Tuning a helical minibinder against shrimp POP5

How do you hold on to a surface where greasy side chains are interleaved with charged and polar ones? That was the problem at this site on ribonuclease P/MRP protein subunit POP5 from Caridea. A helical stretch offered leucines and a phenylalanine among lysines, arginine and glutamates, while the neighbouring strand and loop added tyrosine, asparagine and glutamine. A binder had to cover the nonpolar patches without stranding polar groups away from water. All structures and binding effects here were inferred by computation, and none was observed experimentally.

Target sequence: MVRFKKRYIVLEVELPPKCKKEDRLLYFSLKNKIRQLHGEYGEAAVEKGLRVKYVNEQTNIAIISVARYAFKLVASTLPFVTKISLKTLYVGASFKHSLLFIKKHHEKTLRALRVSESSVDTQKT

Starting binder: GDEDDDIEEKEIAVLLKLGQVLFAFRKLKKAAEENGGKPDEEEIKKLMKEEEKLLKELEKLINA

Structure prediction before any mutation:
């Protein structure tokens, strides 16, 4: 029996320097803001479903999962988190779709890095 | 347990390696900018080959 349906949110995250517990920082920054904006009822709504699935400080990409019934609550909170900068890149119903998005995102980023290095003239000094 | 859990672990592992490639590209770009030069072309070619390998591996896992 599936306990509840999930949504997966791919985030661009800007973590503070020397962060060692980035998954905990992301989780509690979000949970604390949920409590601030939506009270104890909001905090309880995300208690069982909110998970940090992946965080990579080298690429500034994270994936969180949330119960479908709490998705709007969590999504509405994301822009107000201030201790770390969060930007929603993608929302999907499956982990595999989130991975497909991240694959395409990395391909785009890598191409931009390579084009930028070959096409930019930096001889202004 | 589940076969899906094994696949997810493999997918995450490939994603972490792909992130390392992206980070290495950024380091090469930063080093070249600090020196006013071009990035090491041989290292760029090496990273591009690794990128292609990892992207193909990830696609196989996603479609499996």
């Amino acid at each position: 029996m599936v306990r509840f349906k999930k949504r997966y949110i791919v985030l661009e995250v800007e973590l503070p320097p020397k962060c060692k517990k980035e998954d905990r920082l992301l989780y509690f920054s979000l949970k604390n803001k949920i409590r601030q904006l939506h009270g104890e009822y909001g905090e309880a709504a995300v208690e069982k479903g909110l998970r940090v699935k992946y965080v990579n400080e080298q690429t500034n990409i994270a994936i969180i999962s949330v119960a479908r019934y709490a998705f709007k609550l969590v999504a509405s909170t994301l822009p107000f988190v201030t201790k770390i900068s969060l930007k929603t890149l993608y929302v999907g119903a499956s982990f595999k779709h989130s991975l497909l998005f991240i694959k395409k995102h990395h391909e785009k980023t890598l191409r931009a890095l390579r084009v930028s290095e070959s096409s930019v003239d930096t001889q202004k000094t | 347990g589940d076969e899906d859990d094994d696949i997810e672990e493999k997918e995450i592992a490939v994603l972490l390696k792909l992130g390392q490639v992206l980070f290495a590209f950024r380091k090469l770009k930063k080093a070249a900018e600090e020196n006013g030069g071009k990035p090491d072309e041989e290292e760029i070619k090496k990273l591009m080959k690794e990128e292609e390998k990892l992207l193909k591996e990830l696609e196989k896992l996603i479609n499996a």

The binder was a 64-residue pair of helices joined by a loop. Its helix 1 ran from the target's F95 and Y54 toward L110 and L113, and helix 2 came back along the target's R114, K103 and L100. Each variant was made from the running best, initially this starting design. Mutations always refer to binder residues.

1. In the L16->V variant, the predicted bond with the target was about as strong as in the running best. Leucine in this helix 1 position had rested against the target's Y54, and the shorter valine still reached it. Binder L22 traded the target's H106 for T59, and binder F25 lost the target's R114. The extra length of leucine apparently contributed little, and the mutation was not kept.

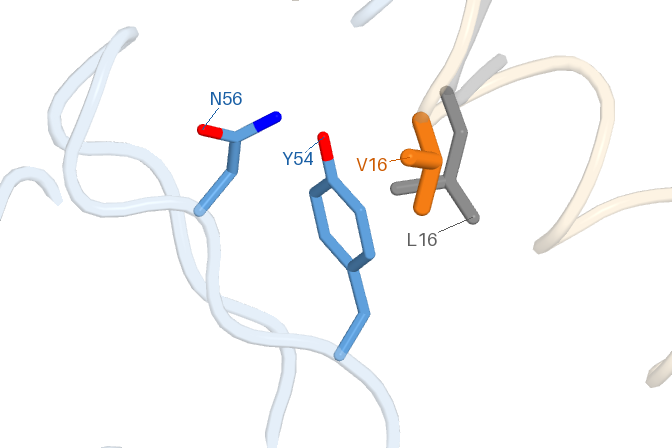
L16->V beside target Y54 and N56, with the old side chain in gray, the new one in orange and target residues in blue. Throughout, dashed lines are the polar contacts of just the one model drawn; some don't hold up in repeat predictions, and the text doesn't count them.

2. When E59->H went into the binder, computed affinity roughly held. This helix 2 residue only grazed the target's K103, whether as glutamate or histidine, so removing the negative charge broke no steady interaction there. Binder F25 and R26 lost their contacts with target R114 and L113, at no evident cost. E59 stayed.

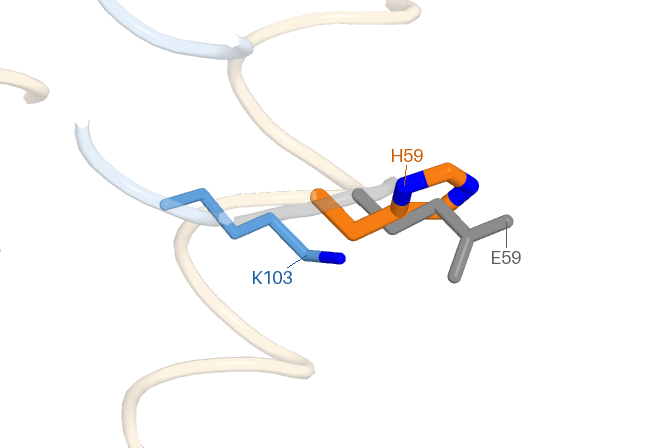
E59->H next to target K103.

3. As a variant of the running best, I62->M was predicted to be about equally effective. Near the end of helix 2, methionine lay against the target's L99 and L100 just as isoleucine had, and the backbone hydrogen bond to target K96 survived. Those leucines seemed to accept either a branched or an unbranched nonpolar partner. With no clear gain, isoleucine remained.

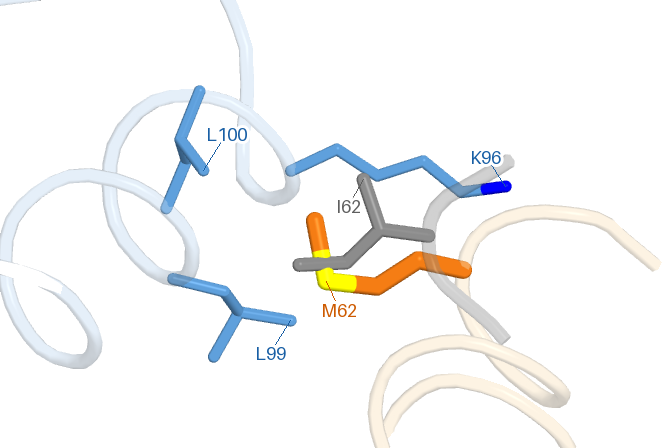
I62->M with target K96, L99 and L100.

4. In the E8->S/L15->Y variant, the modelled bond was weaker than in the running best. The binder could no longer be placed reliably, so there were no new contacts to read. In helix 1, E8 had leaned on the target's F95, and L15 had nestled among target Y54, L99 and I102. A larger, hydroxyl-bearing ring may have fitted that nonpolar niche poorly, but serine also removed most of the side chain facing F95. The two effects could not be separated, and both mutations were dropped.

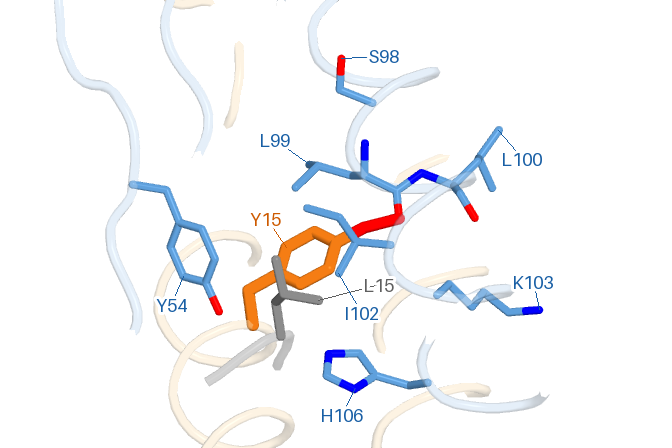
L15->Y among target residues including Y54, L99, I102 and H106.

5. With E11->Q in the binder, predicted affinity rose. Glutamine kept this helix 1 position against the target's L99 but gave up the salt bridge to target K96. Elsewhere, binder E59 paired with target K103, binder L22 reached target T59, and binder R26 left target L113. A neutral amide may be cheaper than a carboxylate to shield from water beside a leucine, though the contacts alone did not explain the gain. This became the running best.

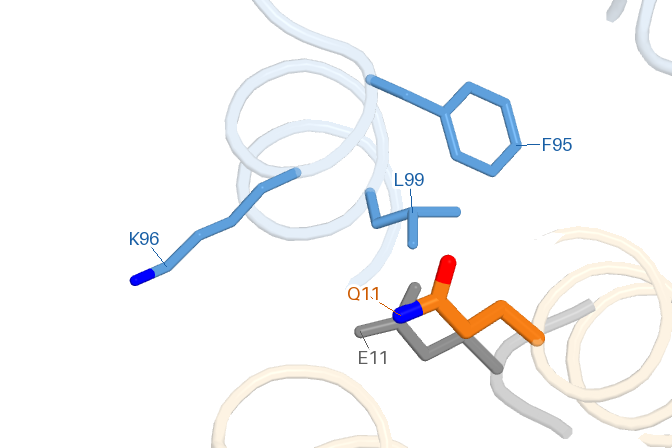
E11->Q near target F95, K96 and L99.

6. K38->E was computed to bind about as well as the running best. From the binder's loop, lysine had formed a salt bridge with the target's D121, whereas glutamate merely brushed target E117. The pairing of binder E59 with target K103 disappeared too. Such exposed ion pairs compete with water, which may be why losing them mattered so little. K38 was retained.

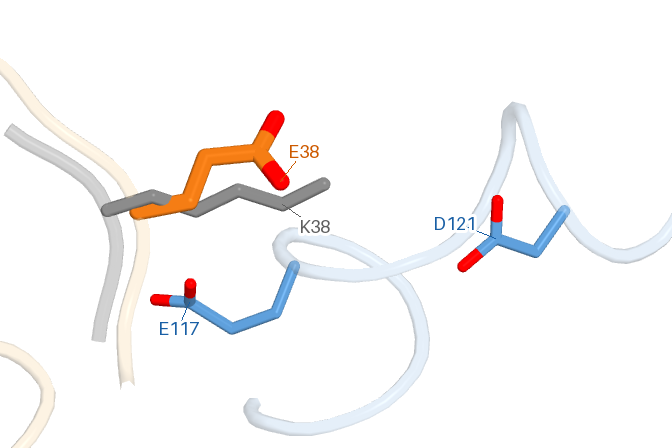
K38->E near target E117 and D121.

7. In the E51->Q/L58->P variant, the predicted bond was weaker, and no dependable binding arrangement emerged. Both positions lay in helix 2, where E51 had touched the target's L110 and L58 the target's K103. Proline lacks the backbone NH that a helix needs, making it the natural suspect, but neither mutation was tried alone. Both were discarded.

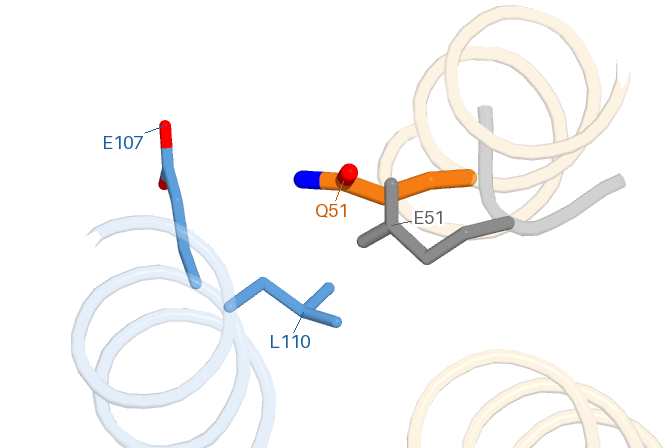
E51->Q beside target E107 and L110.

8. When I62->Q was introduced, expected affinity fell. Isoleucine had covered the target's K96, L99 and L100. Glutamine made hydrogen bonds with K96 but lost that nonpolar contact, and the salt bridge from binder E59 to target K103 also went. Since the similarly sized methionine had been tolerated, the likely problem was polarity: hydrogen bonding did not make up for uncovering the leucines. I62 stayed.

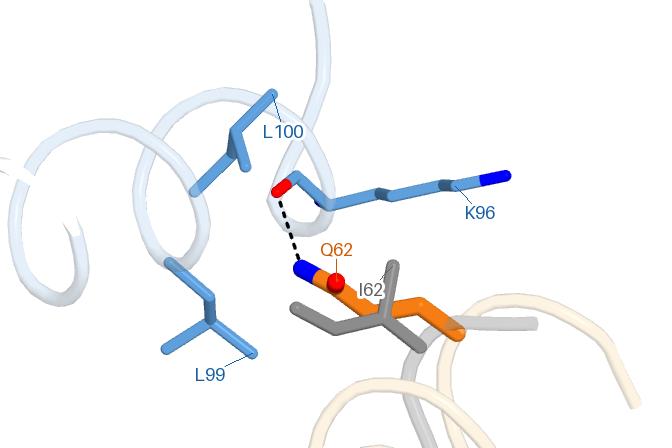
I62->Q with target K96, L99 and L100.

9. As a variant of the running best, D5->G/I12->L was a roughly equal binder in the model. Position 5, early in helix 1, had no lasting target contact as either residue. Leucine at 12 kept the target's F95 and added Y54, but binder L15 lost target L99 and binder L16 lost target Y54. It looked as though contact had been redistributed around the same patch, and neither mutation was carried forward.

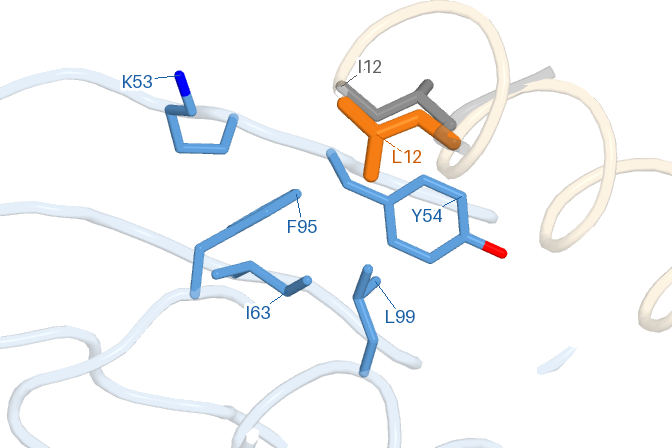
I12->L among target residues including Y54, F95 and L99.

10. In the L16->N variant, the computed bond was stronger than in the running best. Leucine had pressed against the target's Y54 and N56, while asparagine only skimmed them. Binder R26 gained a hydrogen bond to the backbone of target Q58, and binder E59 lost its bridge to target K103. Size alone seemed an unlikely explanation, since valine had made no clear difference. A small amide may have suited this partly polar strand better, although N16 showed no steady hydrogen bond in this model. The mutation joined Q11 in the running best.

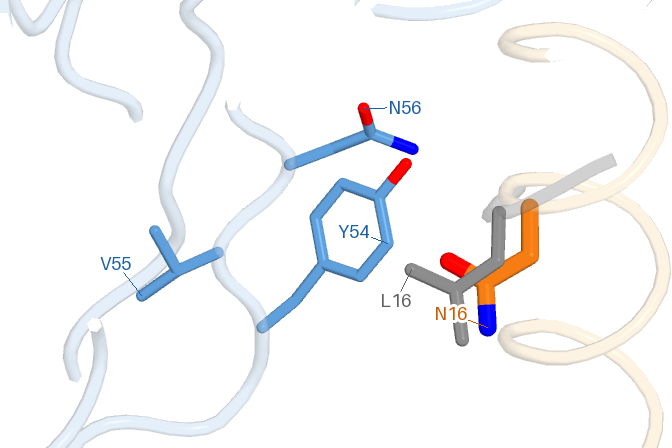
L16->N against target Y54, V55 and N56.

11. With F25->M in the binder, predicted affinity was largely unchanged. Late in helix 1, phenylalanine had spanned the target's L110, L113 and R114, and methionine kept L110 and R114. The hydrogen bond from binder R26 to target Q58 was lost as well, suggesting that it was dispensable. A flexible nonpolar side chain apparently served about as well as the ring, and F25 stayed.

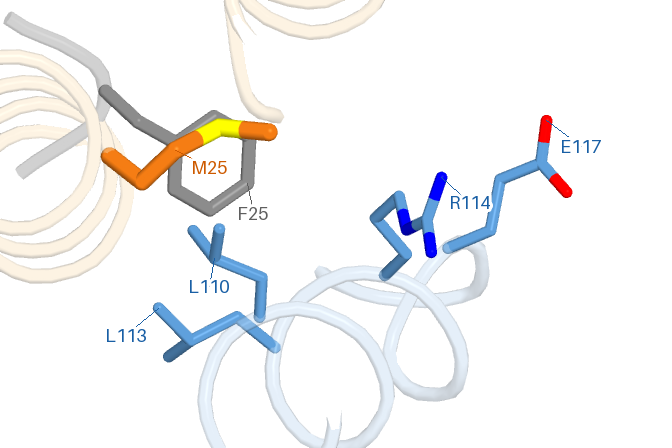
F25->M with target L110, L113, R114 and E117.

12. G19->L was predicted to be a far weaker binder than the running best, and the model found no trustworthy placement for it. Glycine, midway along helix 1, had been in light contact with the target's N56, Q58 and T59. A glycine can look like an empty spot waiting to be filled, but here it probably allowed the helix to approach closely, leaving too little room for leucine. The mutation was dropped.

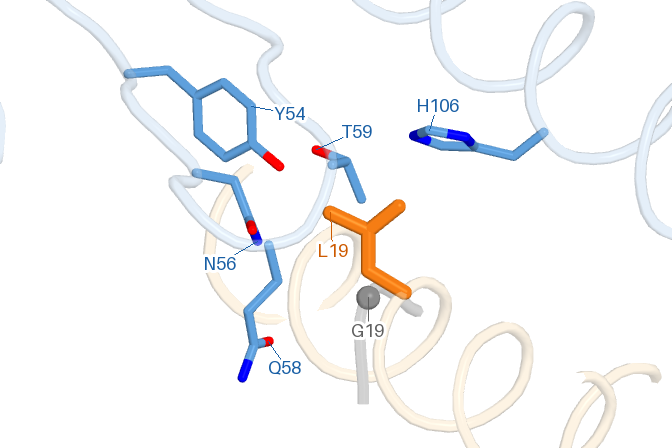
G19->L facing target Y54, N56, Q58, T59 and H106.

13. In the G19->A/L55->F variant, the modelled bond was stronger. Alanine kept the same light contact with target N56, Q58 and T59. In helix 2, leucine at 55 had been touching only the target's E107, whereas phenylalanine spread across K103, H106, E107 and L110. Binder N16 now hydrogen-bonded to target Y54, while binder L15, L18 and R26 lost interactions with target Y54, H106 and Q58, respectively. The ring plausibly covered more surface, including the carbon stems of the charged residues, and alanine may have steadied helix 1. Their shares of the gain were unknown, and both entered the running best.

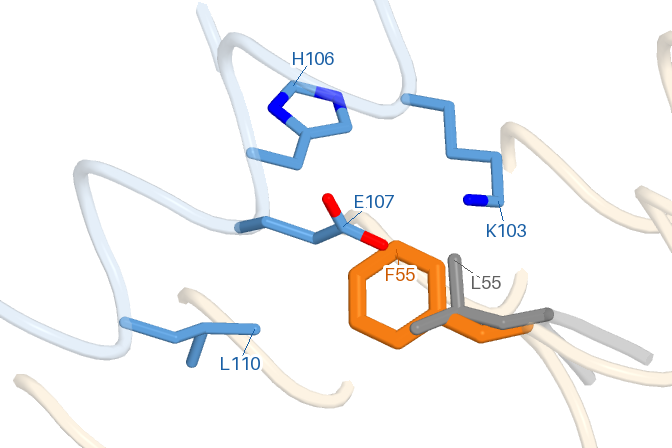
L55->F against target K103, H106, E107 and L110.

14. When N16->L/A19->G was put into the binder, computed affinity fell. This restored two starting residues while leaving F55 in place. Asparagine had by now been hydrogen-bonding to the target's Y54 and N56, and leucine replaced those bonds with nonpolar contact. Glycine grazed the same target residues as alanine, and binder I12 lost target Y54. The result agreed with the earlier preference for N16 but did not reveal whether A19 helped on its own. N16 and A19 both stayed.

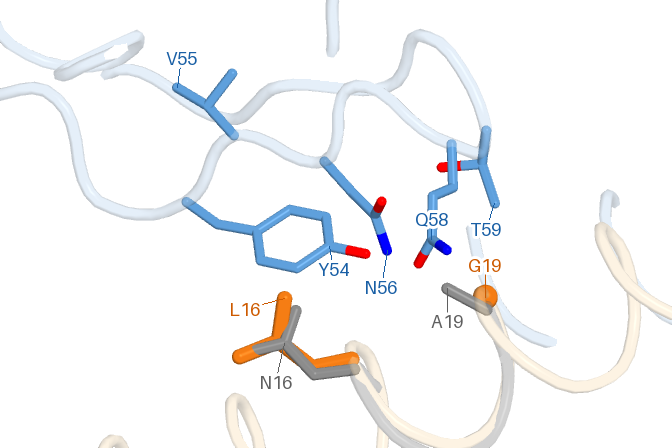
N16->L/A19->G alongside target Y54, V55, N56, Q58 and T59.

15. As a variant of the running best, L22->I was a stronger predicted binder. This helix 1 residue kept the target's H106 and L110 and lost T109, so no added contact accounted for the improvement. Isoleucine branches closer to the backbone and may simply have fitted better against the surface it shared with binder F55. It was carried forward.

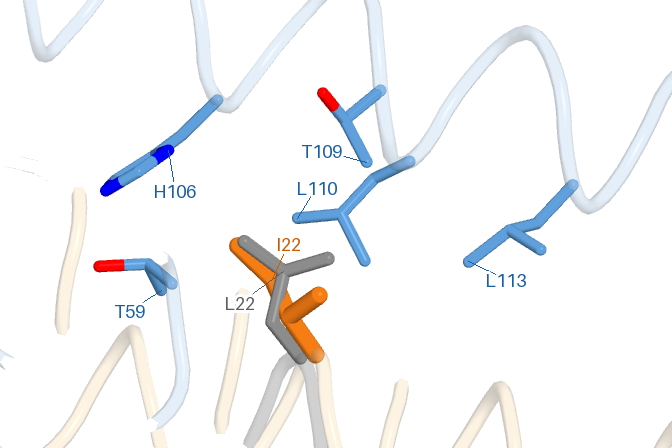
L22->I among target T59, H106, T109, L110 and L113.

16. In the Q20->D variant, the expected bond was about as strong as in the running best. Both side chains made only glancing contact with the target's Q58 from helix 1, so the added charge probably remained in water. Q20 was kept.

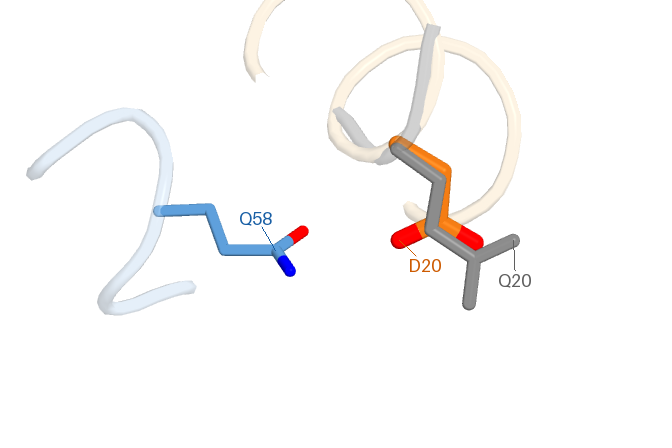
Q20->D next to target Q58.

The overall best was the design from variant 15, carrying E11->Q/L16->N/G19->A/L22->I/L55->F. It was predicted to bind far better than the start, with a confidently modelled interface.

Final binder: GDEDDDIEEKQIAVLNKLAQVIFAFRKLKKAAEENGGKPDEEEIKKLMKEEEKLFKELEKLINA

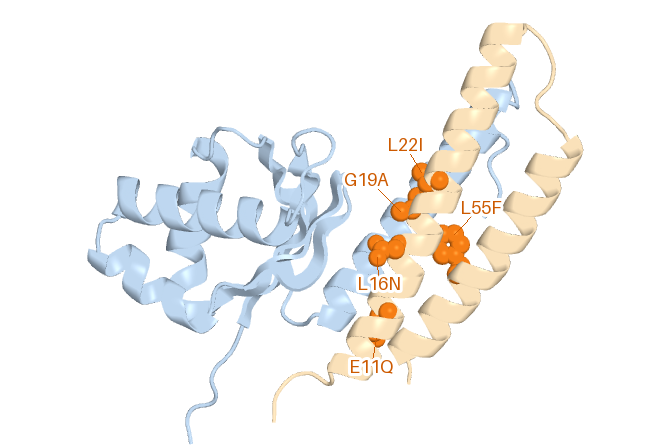
The final complex, with the target in pale blue, the binder in pale orange and side chains that differ from the start as orange spheres.

For this target, the predictions favored nonpolar coverage in three places. Binder I12 and L15 covered the target's Y54, F95, L99 and I102. Binder I62 covered target L99 and L100, where methionine also served. Binder I22 and F55 shared target H106 and L110, with F25 or a methionine alongside, although F55 was only ever introduced together with A19. Around those patches, the models preferred neutral glutamine at binder position 11, asparagine at 16 for the target's Y54 and N56, and a very small residue at 19. The final model also paired binder E8 with target K53 and binder E51 with target R114, but neither bridge was tested alone, and charge changes at binder positions 20, 38 and 59 made little difference. The predictions argued most strongly against bulk at 19, and also against a polar replacement at 62. Tyrosine at 15 and proline at 58 deserved caution too, with the caveat that each came with a second mutation.